# A helical minibinder against a Polyporaceae galactose-binding like protein

An arginine, long and positively charged, stood out among the aromatic and small residues on one β-sheet face of the target, a galactose-binding like protein from Polyporaceae. An 88-residue minibinder lay against that face, mainly through its fourth and fifth helices.

Target sequence: MGAIIVVNSSSSPIHVFVSKYSNSNGSDEWFTIAPGKRDSWSRNGWELVAFKNANDTDRAGKYVPVNTEVVFTDFARIAVN

Starting binder: QSMKKKSSAAIRKFIEDYLKVVREHKDSFAEALEAQGMSLEEAIAELEEAKKNADGEKADEIMAKAAAGGLSAEIELALVDIHIDFMN

Predicted complex (target, then binder):
Amino acid sequence: MGAIIVVNSSSSPIHVFVSKYSNSNGSDEWFTIAPGKRDSWSRNGWELVAFKNANDTDRAGKYVPVNTEVVFTDFARIAVN
Amino acid sequence: QSMKKKSSAAIRKFIEDYLKVVREHKDSFAEALEAQGMSLEEAIAELEEAKKNADGEKADEIMAKAAAGGLSAEIELALVDIHIDFMN
Repeated sequence: MGAIIVVNSSSSPIHVFVSKYSNSNGSDEWFTIAPGKRDSWSRNGWELVAFKNANDTDRAGKYVPVNTEVVFTDFARIAVN
Repeated sequence: QSMKKKSSAAIRKFIEDYLKVVREHKDSFAEALEAQGMSLEEAIAELEEAKKNADGEKADEIMAKAAAGGLSAEIELALVDIHIDFMN
């Protein structure tokens, strides 16, 4: 069991969904990450990390392997470390 | 858990949307899946069966395998849209 870390390095709240392809017991609900905060998801493999703003006018996402840090700066600048 | 709260009809629509993207980008998916040891024909057959059974977890497993093999940014965004629409 590993983790996917999502860091909100923007000045706005972001809504994050992390798929659960590799962990059927995990959560795939929308979560809000406040500016400057982070959260983690327990996973075992590749997952989609999806982002949207509150009014669903901007969308972005990345497919990442487990044990990845995903850093959201804006909808055009998402780093995968 | 959003998948468990969805109707069978919603899950079938979700998987049908996966199939549309796969068929629209056959060469890219074939390349990505082959890198993971799965043929495109096998993946489509598995997705069609998953749709029949409203088995979203199986469909997701197949798409995750394709993603591990490398998907273009265009395909990635298409899949993001499918997931966001399903989750809304």

All structures and binding effects here were computed, and none was measured. Each candidate was made from, and compared with, the best design so far, the template. Mutations are always in the binder, and the residues they contact are the target's.

## Helix 5 on the sheet

The first candidate combined Val80Gln and Asn88Gln. Val80 had rested on target Leu48, Ala60 and Gly61, while Asn88, in the tail, hydrogen-bonded to Lys52 and Asp56. With these mutations, the binder likely ranked far below the template. No reliable pose emerged. Glutamine may have been too polar for the first site or too long for the second.

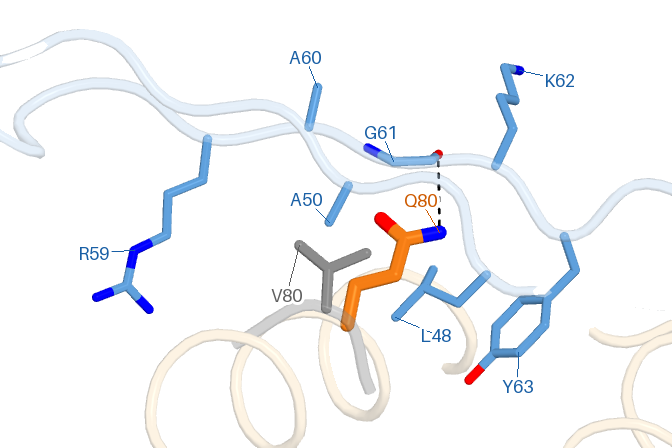
Val80Gln near target Leu48, Ala60 and Gly61, with the old side chain gray, the new one orange and target residues blue. Here and below, any dashes link polar atoms that lie close in one sampled model; only those that persist from model to model count as bonds in the text.

Next came Leu77Ile and Ile84Tyr. Leu77 had only grazed target Ala60, whereas Ile84 sat against Trp30, Lys52 and Arg59. Given this pair, the variant was expected to fall far short of the template in binding. Its placement was uncertain, but I suspected that tyrosine crowded the isoleucine's site.

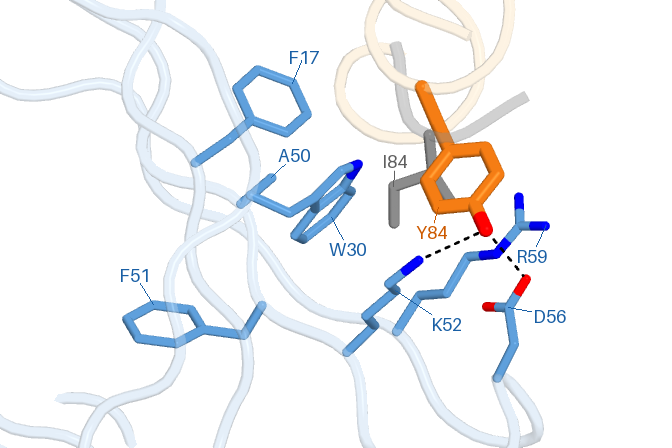
Ile84Tyr among target Trp30, Lys52 and Arg59.

Ile84Tyr appeared again with Gln1Thr, which replaced a hydrogen-bond partner of target Lys20. The result was a predicted loss of affinity, again without a dependable pose. The shared tyrosine was the natural suspect, although it was never tested alone.

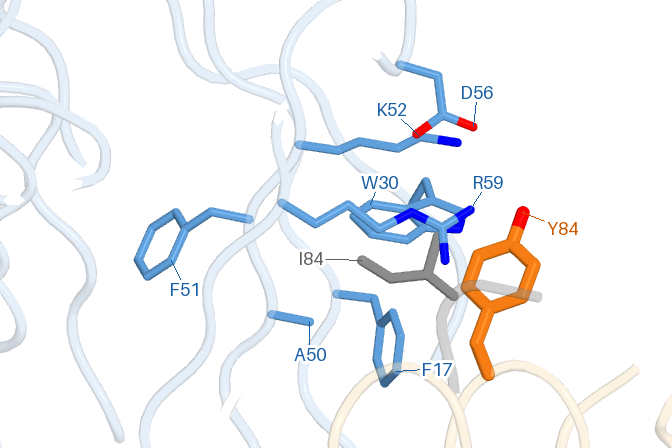
Ile84Tyr beside target Phe17, Trp30 and Arg59.

Gln1Thr was then paired with Ile84Trp, changing the same contacts with target Lys20 and the Trp30 patch. I'd call this a predicted loser for binding. The model could not place it with confidence, and an indole may likewise have been too bulky.

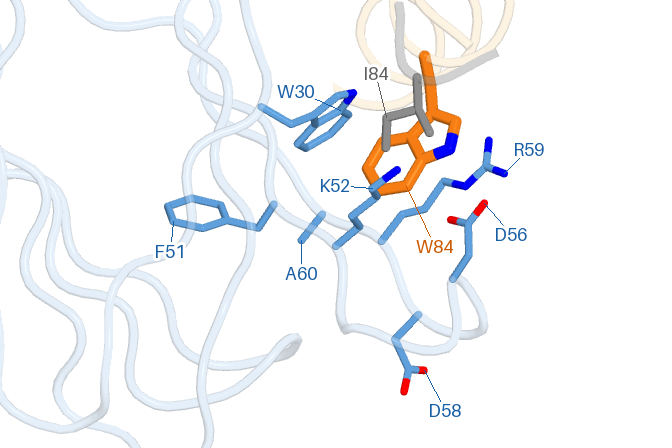
Ile84Trp near target Trp30, Lys52 and Arg59.

Ala67Lys and Val80Ala altered a helix 4 contact with target Tyr63 and the valine on the sheet. With both, the binder likely ranked below the template. No pose was trustworthy. Alanine could have left a gap over target Gly61, or lysine could have crowded Tyr63.

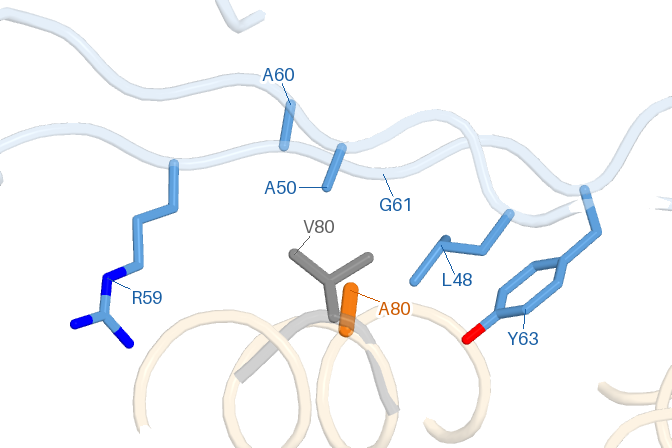
Val80Ala over target Leu48, Ala60 and Gly61.

Leu79Pro and Val80Leu changed neighbours that had leaned on target Tyr63 and the Leu48 patch, respectively. This variant was expected to bind far more weakly than the template, and it found no convincing pose. Proline lacks the amide hydrogen a helix needs, so it may have distorted helix 5, obscuring leucine's own effect.

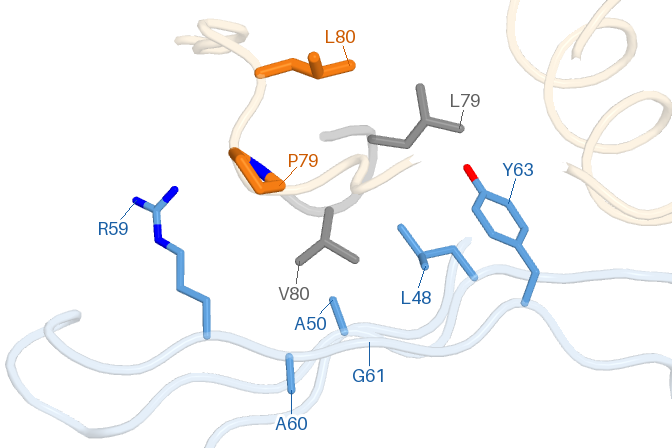
Val80Leu and Leu79Pro, laid onto the earlier design's pose, near target Leu48, Gly61 and Tyr63.

## The loops around the sheet

Met3Phe and Ala64Met replaced residues that had brushed target Asp28 and packed against Tyr21, respectively. Predicted affinity was about level with the template's. Phe3 found no steady partner, while Met64 reached target Tyr21, Trp46, Glu47 and Tyr63. However, binder Ile84 lost Lys52 and binder Met87 lost Trp30, perhaps cancelling the benefit.

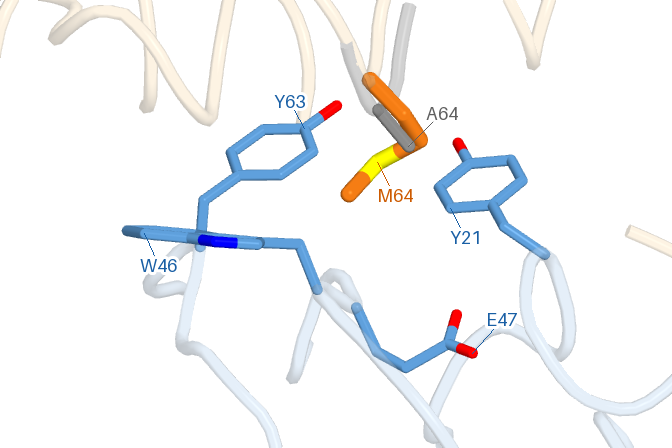
Ala64Met among target Tyr21, Trp46, Glu47 and Tyr63.

Asp85Tyr and Met87Trp followed. Asp85 had formed a salt bridge with target Arg59, and Met87 had lain against Phe17, Glu29 and Trp30. I'd count the pair a loser for predicted binding. With no reliable pose, either the missing charge or the rigid indole could have been responsible.

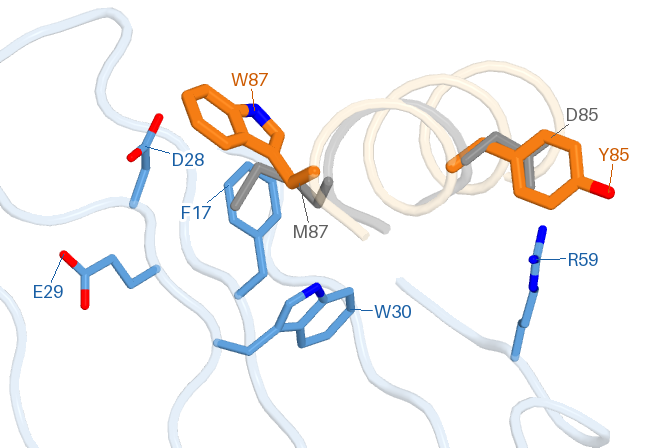
Met87Trp and Asp85Tyr, laid onto the earlier design's pose, near target Phe17, Trp30 and Arg59.

Ser2Asp changed a residue with a backbone hydrogen bond to target Asp28. With it, the binder likely ranked alongside the template. Asp2 hydrogen-bonded to the backbone of Asp28 and Glu29, and binder Met87 gained contact with Asp28. Repulsion from those acidic target side chains plausibly offset the gains.

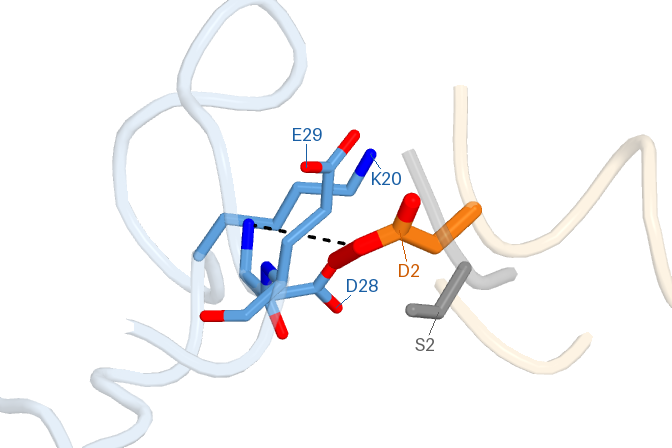
Ser2Asp beside target Lys20, Asp28 and Glu29.

Ala67Lys returned with Asn88Val, altering the contact with target Tyr63 and the hydrogen bonds to Lys52 and Asp56. The variant was expected to fall far short of the template, and could not be placed reliably. Valine's side chain cannot hydrogen-bond, though the lysine remained a suspect too.

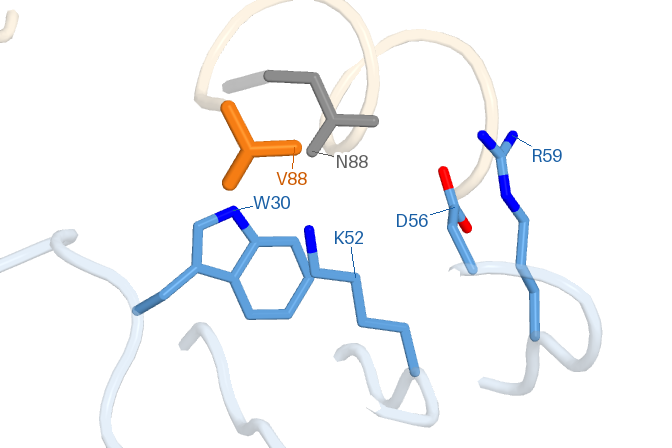
Asn88Val, laid onto the earlier design's pose, near target Trp30, Lys52 and Asp56.

## Helix 4 and the Arg59 strand

Asp60Gln changed a helix 4 residue that packed against target Tyr21. It brought a predicted affinity gain and became the template. Gln60 still touched Tyr21, and a longer, neutral side chain may have suited the ring better. Helix 5 also resettled: Asp81 gained a backbone hydrogen bond with target Arg59, Ile84 exchanged Lys52 for Ala50, and Met87 reached Asp28. Meanwhile, binder Val80 lost target Ala60, and binder His83 lost its hydrogen bond to Tyr21.

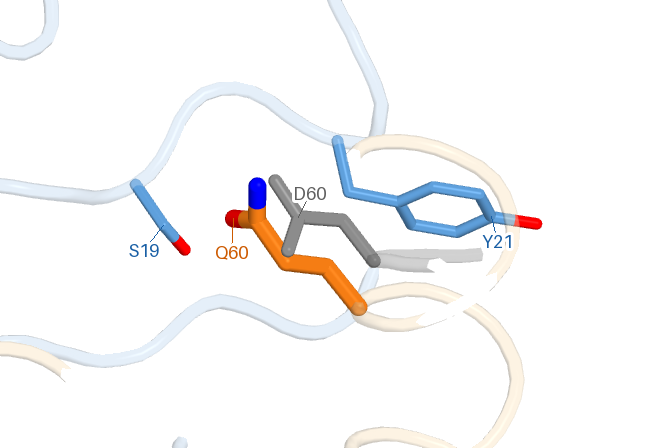
Asp60Gln beside target Ser19 and Tyr21.

Gly56Val and Asp81Asn came next. Binder Gly56, in helix 4, had no steady target contact, while Asp81 held Arg59 through a salt bridge and the backbone hydrogen bond. I'd call this a predicted winner, and both mutations entered the template. Val56 still had no steady partner. Asn81 kept the backbone bond and replaced the salt bridge with a hydrogen bond. A neutral amide apparently sufficed here, though replacing a flexible glycine could also have explained the gain.

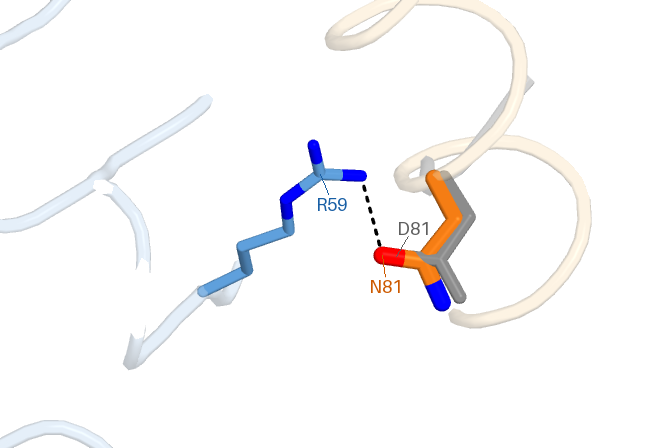
Asp81Asn beside target Arg59.

## Along helix 5, from Tyr63 to Trp30

Glu76His was combined with Ile84Phe. Glu76 had packed against target Lys62 and Tyr63 and hydrogen-bonded to the Tyr63 backbone, while Ile84 now touched Trp30, Ala50 and Arg59. With these, the binder likely ranked far below the template. Both new residues kept those partners, and His76 added Gly61, but the pose shifted. Despite some new contacts, binder Asp85 lost its salt bridge, Val80 lost Gly61 and Met87 lost Phe17. The rings may have pushed the helix out of position.

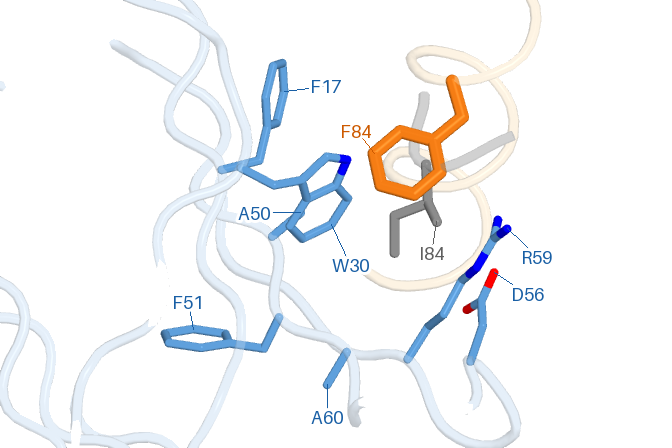
Ile84Phe among target Trp30, Ala50 and Arg59.

Ile84Val alone trimmed that same side chain by one carbon. The variant was expected to bind less well than the template. Val84 kept target Trp30 and Arg59 but no longer reached Ala50. Binder Val80 gained Leu48, while Glu76 stopped packing on Tyr63 and Asn88 lost a hydrogen bond to Trp30. Alongside the aromatic candidates, this suggested a site closely fitted to isoleucine.

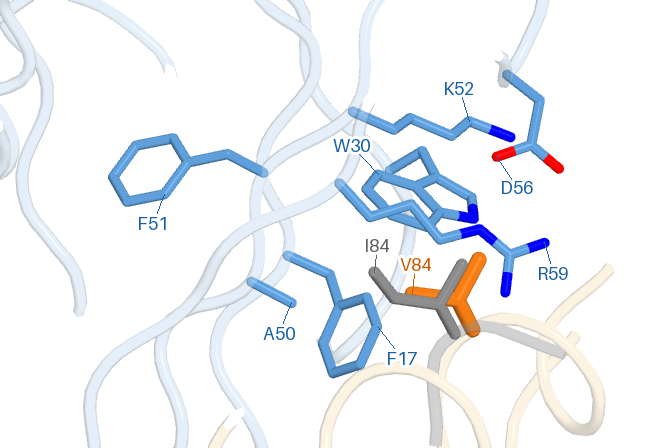
Ile84Val among target Trp30, Ala50 and Arg59.

Gln60Ile and Leu79Phe replaced residues resting on target Tyr21 and Tyr63, respectively. Predicted affinity stayed about the same, so neither was kept. Ile60 retained Tyr21, while Phe79 left Tyr63 for Tyr21 and Leu48. Binder Ala67 and Leu71 made new contacts with Tyr63, but Ala68 lost Trp46 and Asn88 lost Trp30. It looked like an even trade.

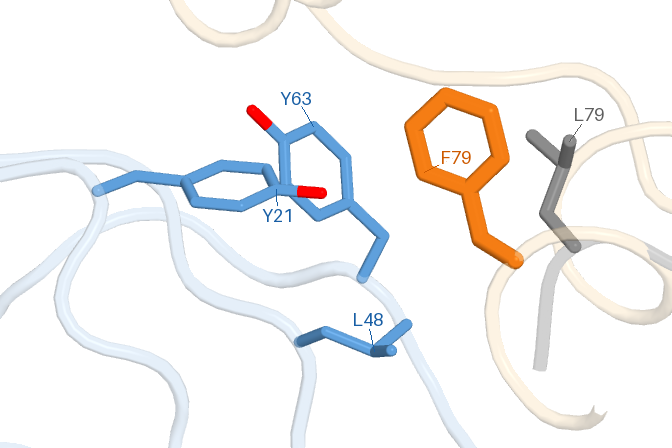
Leu79Phe among target Tyr21, Leu48 and Tyr63.

Ala67Gly and Glu76Phe both changed partners of target Tyr63, the glutamate also touching Lys62. I'd call this a heavy loser for predicted binding. Gly67 hardly met the ring, and Phe76 packed against it without the backbone hydrogen bond or the Lys62 contact. Binder Leu79 also lost Tyr63. New contacts elsewhere apparently could not compensate for the looser hold on this tyrosine.

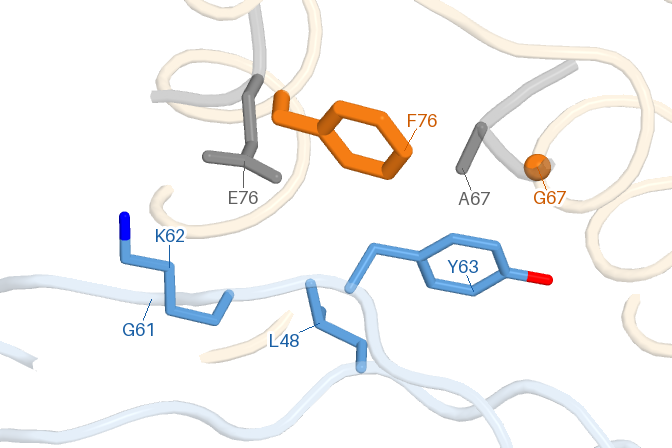
Glu76Phe and Ala67Gly near target Lys62 and Tyr63.

Val56Pro and Leu77Gln changed binder residues that had no steady target contact in the template. With them, the binder likely ranked far above the template, and it took over that role. Pro56 remained off the interface, and Gln77 only brushed target Ala60 and Gly61. Binder Ala64 gained Trp46, while Asn81 kept only its backbone bond to Arg59. These contacts did not explain so large a gain. Proline may have stiffened the start of helix 4, or glutamine may have suited a partly exposed position.

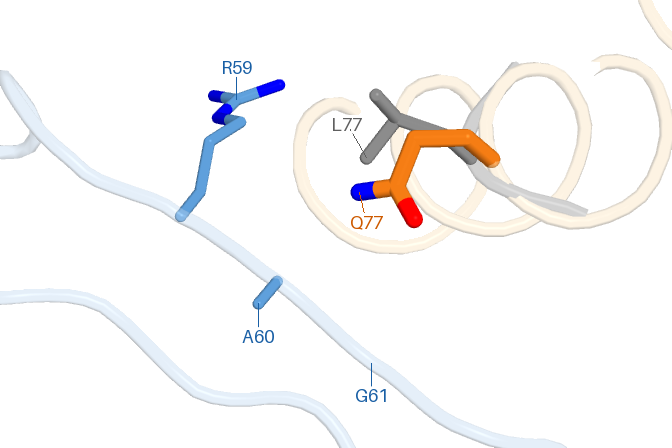
Leu77Gln near target Arg59, Ala60 and Gly61.

Gln77Leu undid that glutamine, with its light contacts, alongside His83Trp, which replaced a histidine packed against target Phe17 and Leu48. The variant was expected to fall far short of the template. Leu77 had no steady partner, whereas Trp83 added target Ser19 and Tyr21, hydrogen-bonding to the latter. Other contacts formed too, but binder Glu61 lost Tyr21, Ala64 lost Trp46 and Asn88 lost Trp30. The indole may have displaced its neighbours, or the glutamine may have been missed.

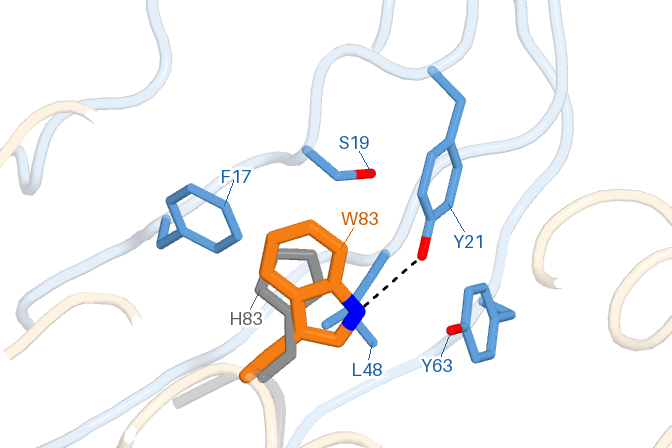
His83Trp among target Phe17, Ser19, Tyr21 and Leu48.

## The interface as a whole

The best design was the Val56Pro and Leu77Gln candidate, which differed from the start by Gly56Pro, Asp60Gln, Leu77Gln and Asp81Asn. It was predicted to bind far better than the starting design, with a confidently modelled interface.

Final binder: QSMKKKSSAAIRKFIEDYLKVVREHKDSFAEALEAQGMSLEEAIAELEEAKKNADPEKAQEIMAKAAAGGLSAEIEQALVNIHIDFMN

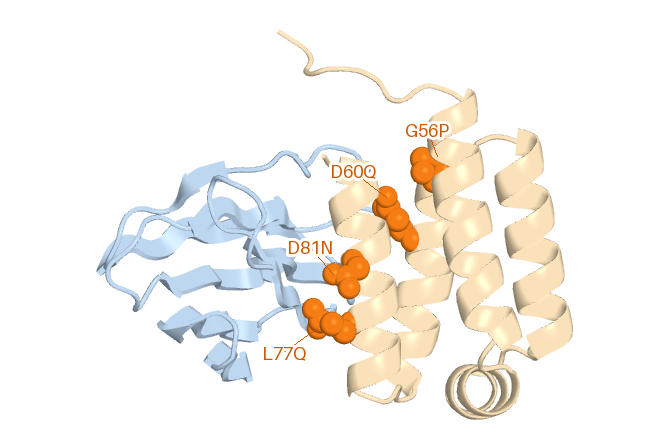
The final complex, with the target pale blue, the binder pale orange and side chains that differ from the start as orange spheres.

The predictions favored a closely fitted helix 5. Binder Val80 lay over target Gly61, His83 against Phe17 and Leu48, and flexible Met87 against Phe17 and Asp28. Position 84 preferred isoleucine for Trp30, Ala50 and Arg59, the best-supported size preference because valine was tested alone.

Polar residues secured both ends: binder Glu76 at the target Tyr63 backbone, Asp85 and neutral Asn81 at Arg59, and Asn88 at Trp30, Lys52 and Asp56. Binder Leu79 and the small alanines at 64, 67 and 68 covered target Tyr21, Trp46 and Tyr63, with Glu61 also on Tyr21.

The predicted gains came from the margins, with glutamine at binder positions 60 and 77, proline at 56 and asparagine at 81, although only Asp60Gln was isolated. The predictions argued against rings at 76, larger aromatics at 83, 84 and 87, proline within helix 5, and replacing Val80, Asp85 or Asn88, all on the evidence of paired mutations. Extra contacts were not enough when the existing fit was disturbed.